The target is a bacterial Rieske (2Fe-2S) protein.

Target sequence: MTRHLVGNVSECTPGSKKIIEVGGRSIGIYNINGEYYAIRNLCPHQGAALCTGTTSAFITSSSPGEFCFEREGEIVRCPWHFWEFDIKTGCMIVDPRTRTKTYDISVERYDVSVNEEQIFVLL

Starting minibinder: GLSKEEAGEIIDKLLEAARKTPDKIHALMVARMYENMIILKLRAEEGDEEAARQLEELLRERVEAADEFPEMKEAVELAREALQ

Predicted starting complex, target first:
């Protein structure tokens, strides 16, 4: 794996994202509460630019009339078909209330390191 | 406005319809989209400005029409009426 410099921490403040082209890939870099995560900007469903979609909480209905907002800023939603992915793991998120089997679907994720305020992605 | 009880009933109908649809994963994602929009609408009506902003953002995104899943037609119509 090779480290690729992708920017300075000042360019990706908490709660923000930056889409970059590196190593022949389009990659979204997310700052979630001061920690950096990288996922491929490619939805596995039909190839949409996943990281152009909204970021959100995981919003669920937990019981009649009760709604939960958890993990704010940790979920990305595909702009085409609303496939939801955990930014930290790349894994597709499924509401447990559906009582369906989970789908083993994920977006490629990459390790991120920071050295002297410079952000590196490992490809 | 839409009550929490009415919202819950619509969301349950959406999820149940998606479970019965042969293309279950895509139907479930349509149901998830409407669930999120309905819940954000309720929060926005309670004065949550961030929920209102998120709802507007979702409504502006291109979303595949649920008419492709006849099993979900009734539930989707209820959701669309609730979002008006």

All structures and effects on binding are computational predictions, not measurements.

## Mutant 1

Q: What do E35D and E64R do to the starting binder?

A: The predicted effect is negative. Binder E35 forms a salt bridge with target R97, while binder E64 only grazes the target. A shorter aspartate may not reach that partner, but the mutant cannot be placed reliably.

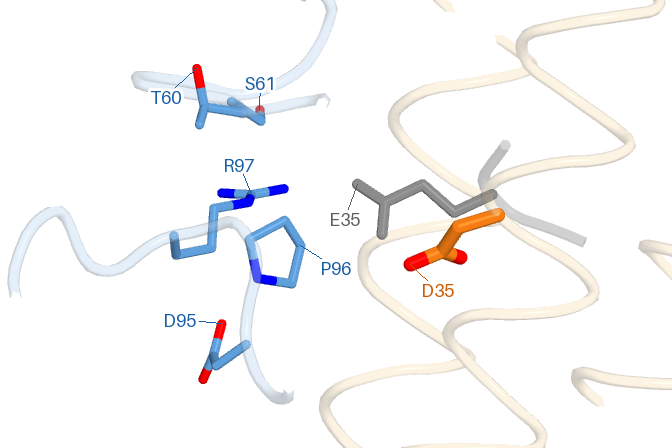
E35D near target D95 and R97, with the old side chain gray, the new one orange and target residues blue. Throughout, dashed lines are the polar contacts of just the one model drawn; a bond that most other predictions lack is treated as absent in the text.

## Mutant 2

Q: How do I25Y and R32Y fare?

A: Their predicted effect is strongly negative, and the binding mode is uncertain. Binder I25 rests against target W83, M92 and Y103; binder R32 forms salt bridges with target E84 and D95. Tyrosine may crowd the first site and cannot supply the charge at the second.

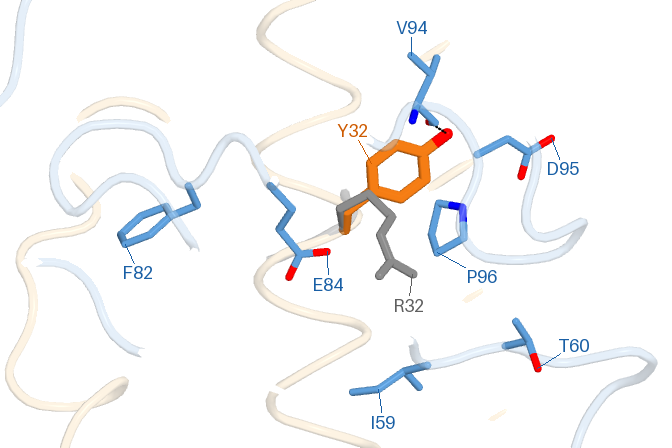
R32Y near target F82, E84 and D95.

## Mutant 3

Q: What follows from R19Q, R32H and E61L?

A: A strongly negative predicted effect, with no dependable structure. The original residues hydrogen-bond to the target backbone at R97, I59 and T54, respectively. Leucine's side chain cannot do this, and a short, mostly neutral histidine probably forfeits binder R32's salt bridges.

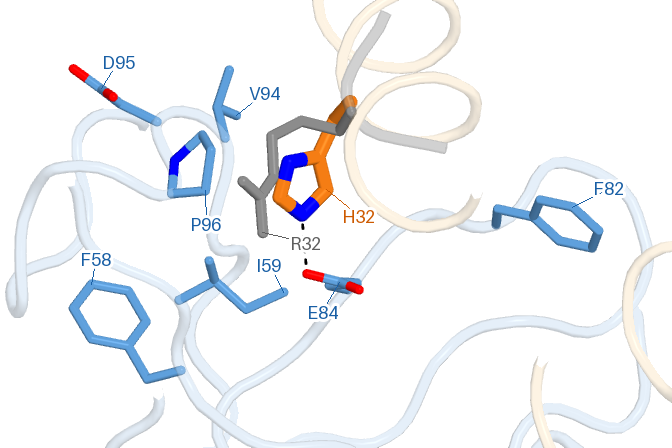
R32H near target I59, E84 and D95.

## Mutant 4

Q: What happens with T21E and R62E?

A: The predicted effect is positive, making this the incumbent, the best design so far. Binder T21, in a loop, has no steady contact, and R62, on helix 3, only brushes target P79 and W80. Neither glutamate holds a contact, so direct interactions do not explain the gain. Elsewhere, binder R19 gains a salt bridge with target D95.

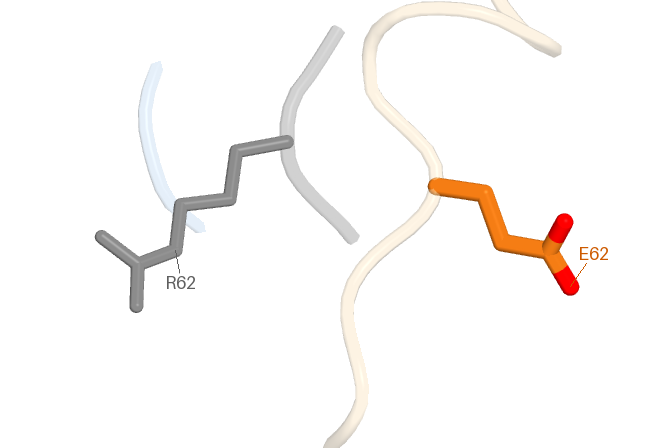
R62E, with the old binder overlaid on the new pose and no target residue close enough to draw.

## Mutant 5

Q: How does the incumbent respond to H26L and E35T?

A: The predicted effect is strongly negative. In the incumbent, H26 hydrogen-bonds to target H45, and E35 to target T60 and the S61 backbone. Nonpolar leucine and short threonine may sacrifice these bonds, though the mutant's placement is unresolved.

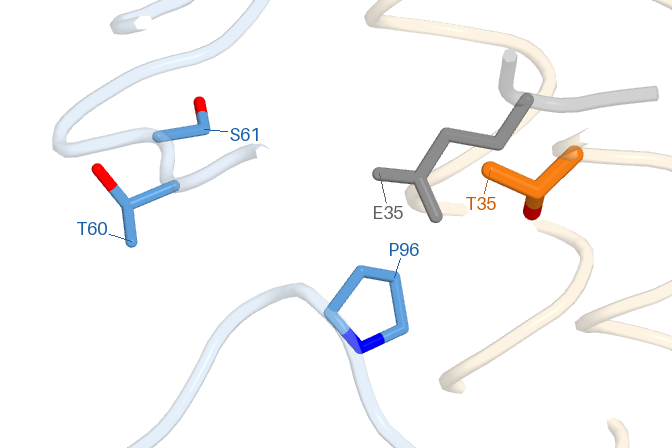
E35T near target T60, S61 and P96.

## Mutant 6

Q: What comes of G8V and M33F?

A: Together they have a strongly negative predicted effect. Binder position 8 goes from skimming target F67 to meeting P64, and position 33 adds target R77 to its F82 contact. However, binder E35 loses its hydrogen bond to target T60, suggesting that the added bulk shifts the fit.

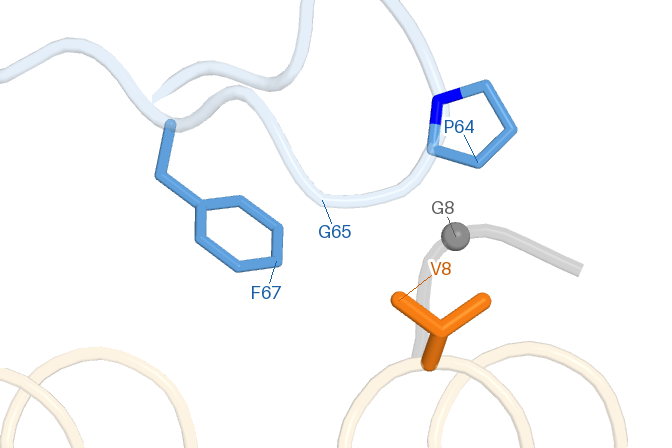
G8V near target P64, G65 and F67.

## Mutant 7

Q: What about R32F with M33F?

A: The predicted effect is strongly negative, and no reliable complex emerges. Binder M33 lies against target F82, while binder R32 bonds to target E84 and the I59 backbone. Phenylalanine offers neither the charge nor the hydrogen-bond donors of arginine, a plausible part of the loss.

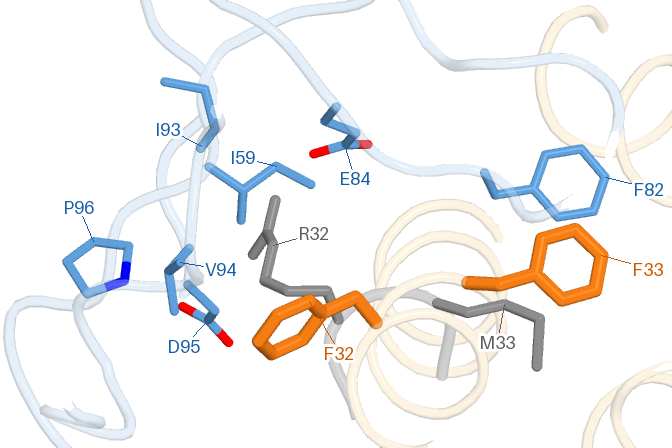
R32F and M33F near target I59, F82 and E84.

## Mutant 8

Q: Where do I25M, H26E and M29H lead?

A: To a positive predicted effect, and all three join the incumbent. Binder position 25 trades target M92 for W83, keeping Y103 and I105. Binder H29 retains target W83 and V94 and picks up M92, while binder E26 loses histidine's hydrogen bond to target H45. Repacking over this hydrophobic patch may help, as may a new hydrogen bond from binder N36 to target E84, but no mutation can be credited alone.

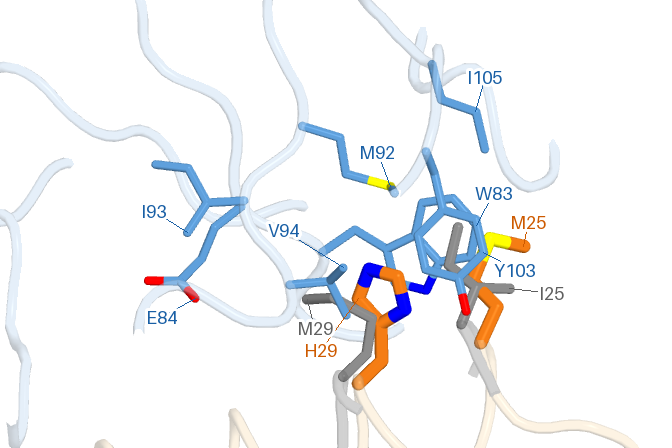
I25M and M29H near target W83, M92, V94 and Y103.

## Mutant 9

Q: What do L15F, R43N and L58H bring?

A: A strongly negative predicted effect. Binder F15 spreads from target R97 onto D95 and P96, and binder N43 retains target F69. Binder H58 keeps target R77 but loses F82. That lost hydrophobic contact may matter, although the contacts give no clear explanation.

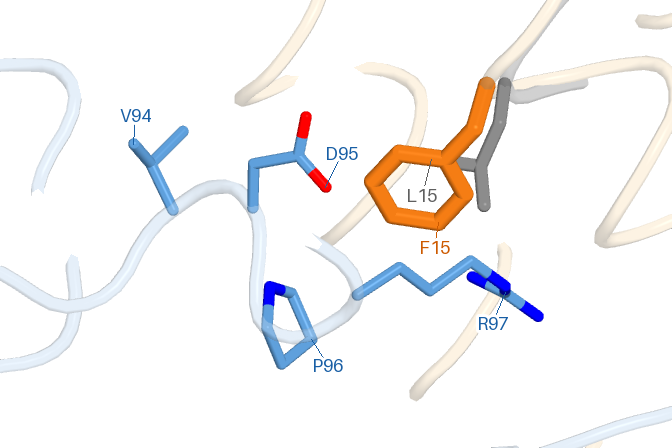
L15F near target D95, P96 and R97.

## Mutant 10

Q: How do H29E, M33Y and L40F perform?

A: Their predicted effect is strongly negative, leaving the pose in doubt. The replaced residues cover hydrophobic target side chains, including W83, F82 and I59, respectively. Burying a charge and two larger rings could disrupt that packing.

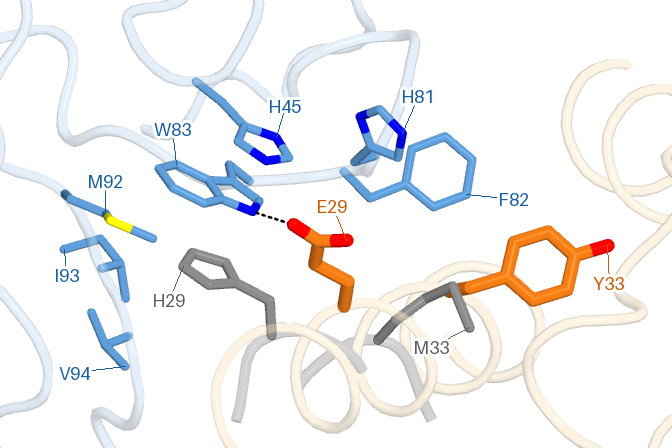
H29E and M33Y near target F82, W83 and M92.

## Mutant 11

Q: What is the result of R32Q and E35A?

A: The predicted effect is strongly negative. Glutamine cannot preserve the salt bridge to target E84, nor alanine the hydrogen bonds to target S61. Both anchors on binder helix 2 probably weaken, though the new geometry is uncertain.

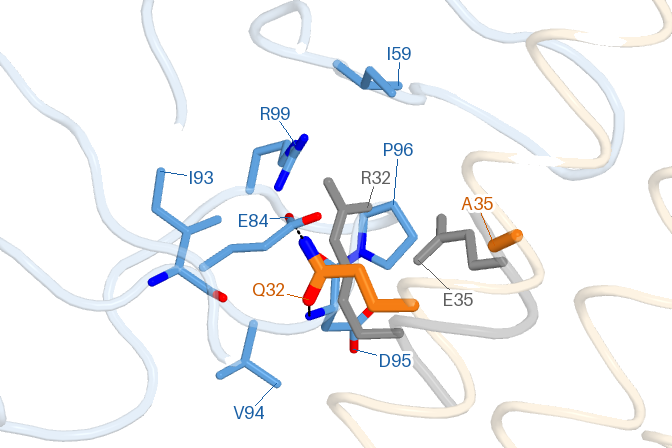
R32Q and E35A near target I59, E84 and P96.

## Mutant 12

Q: What changes with H29M and E62Y?

A: This pair has a strongly negative predicted effect. Binder M29 keeps target W83 and M92 but loses V94, and position 62, previously free, just grazes target F82. Binder R19 also loses its salt bridge to target D95, so a wider shift may be responsible.

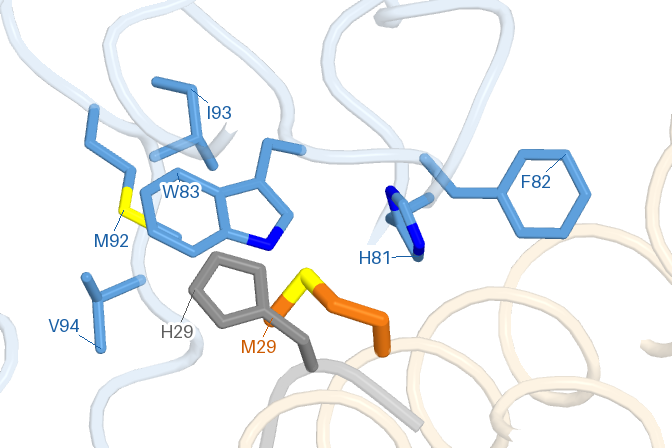
H29M near target W83, M92 and V94.

## Mutant 13

Q: How do E26F and E35S compare with the incumbent?

A: The predicted effect is strongly negative. Binder F26 settles against target W83, which glutamate only brushes, but binder S35 loses the hydrogen bonds to target S61. Binder H29 also slips off target M92 and V94. These losses apparently outweigh the new packing.

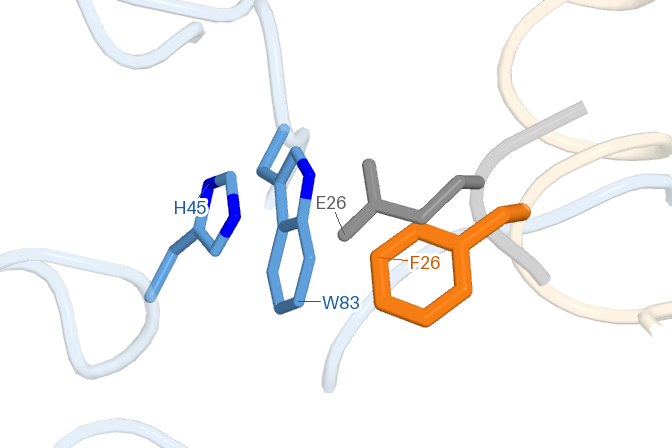
E26F near target H45 and W83.

## Mutant 14

Q: What do K4Q, M25I and H29Y do together?

A: Their predicted effect is negative. Binder Q4 loses target F67, and binder I25 loses target I105. Binder Y29 gives up target V94 but reaches F82, E84 and the I93 backbone. Meanwhile, binder helix 1 loses salt bridges to target D95 and R97, which may cost more than tyrosine adds.

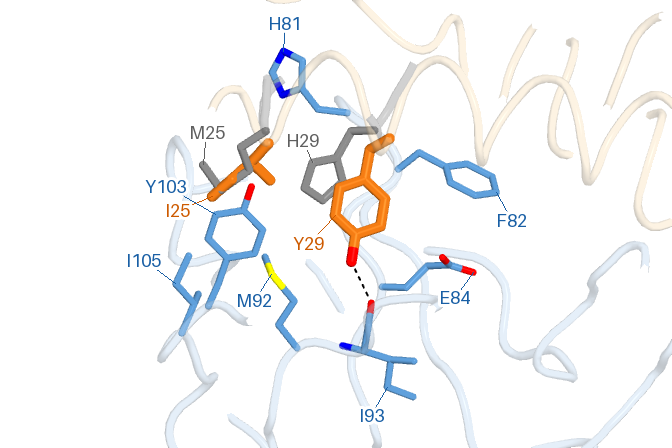
H29Y and M25I near target F82, M92, I93 and Y103.

## Mutant 15

Q: What happens when M25I is paired with E62Y?

A: The predicted effect is positive, and both are carried forward. Binder I25 exchanges target I105 for M92, while position 62 goes from no steady contact to resting on target F82. Binder L28 gains target V94 and Y103. Better hydrophobic coverage is a plausible cause. Both mutations also occur in losing mutants, so the accompanying changes seem to matter.

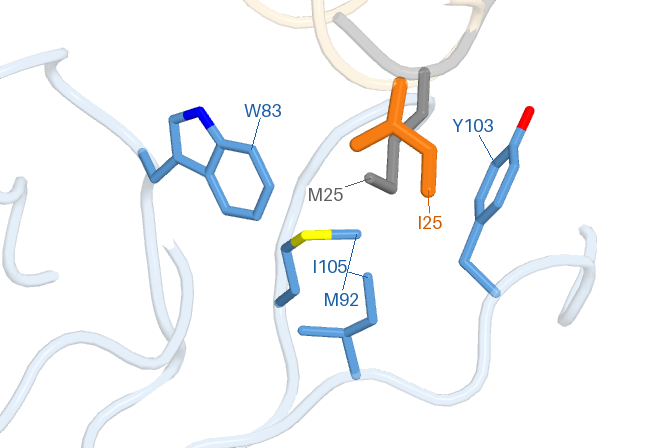
M25I near target W83, M92, Y103 and I105.

## Mutant 16

Q: How do K4W, E61S and Y62L fare?

A: The predicted effect is strongly negative. Binder W4 keeps target F67 but loses G65. Binder S61 and L62 still meet target F82, but serine lacks glutamate's hydrogen bond to target T54 and salt bridge to R77, which likely contributes.

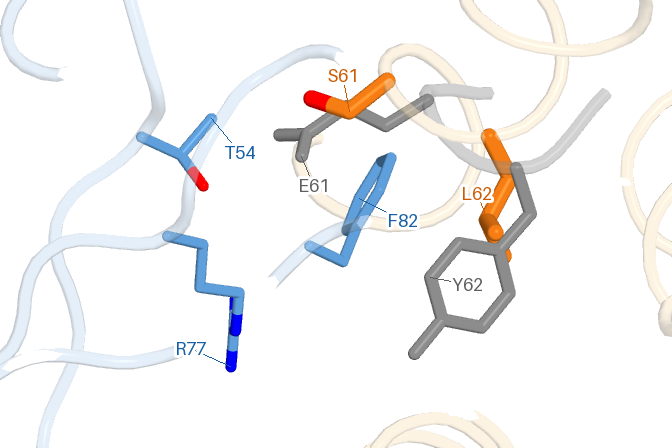
E61S and Y62L near target T54, R77 and F82.

## What the predictions favor

Mutant 15 is the best overall, with far better predicted binding than the start. Its net mutations are T21E, H26E, M29H and R62Y.

Final sequence: GLSKEEAGEIIDKLLEAARKEPDKIEALHVARMYENMIILKLRAEEGDEEAARQLEELLREYVEAADEFPEMKEAVELAREALQ

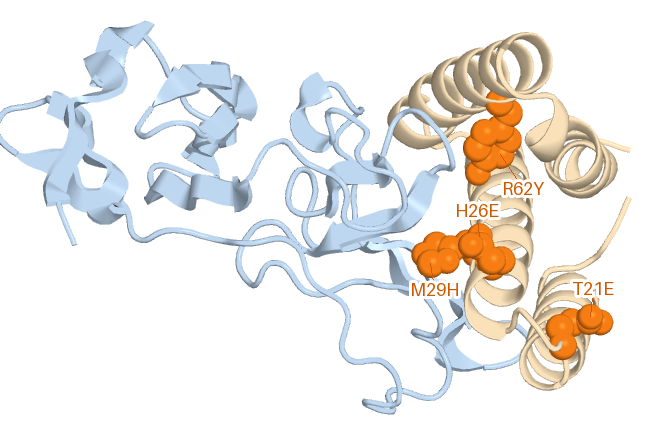
The final complex, with the target pale blue, the binder pale orange and side chains that differ from the start as orange spheres.

The predictions favor long polar anchors on binder helix 2: arginine at 32 for target E84 and the I59 backbone, and glutamate at 35 for target T60 and S61. Every mutant replacing either does worse, though always alongside other mutations.

Around them, the favored binder covers target W83, M92, V94 and Y103 with I25, L28 and H29, and target I59, F67 and F69 with aliphatic I39, L40 and L42. Target F82 takes methionine at binder position 33 and tyrosine at 62. On the flanking helices, binder R19 and E61 complement the charges of target D95 and R77.

The predictions disfavor combinations that remove the charge at binder position 32, shorten 35 or 61, place an aromatic ring at 33, or replace histidine at 29 once it is present. Extra packing appears to be a poor trade when these anchors are lost.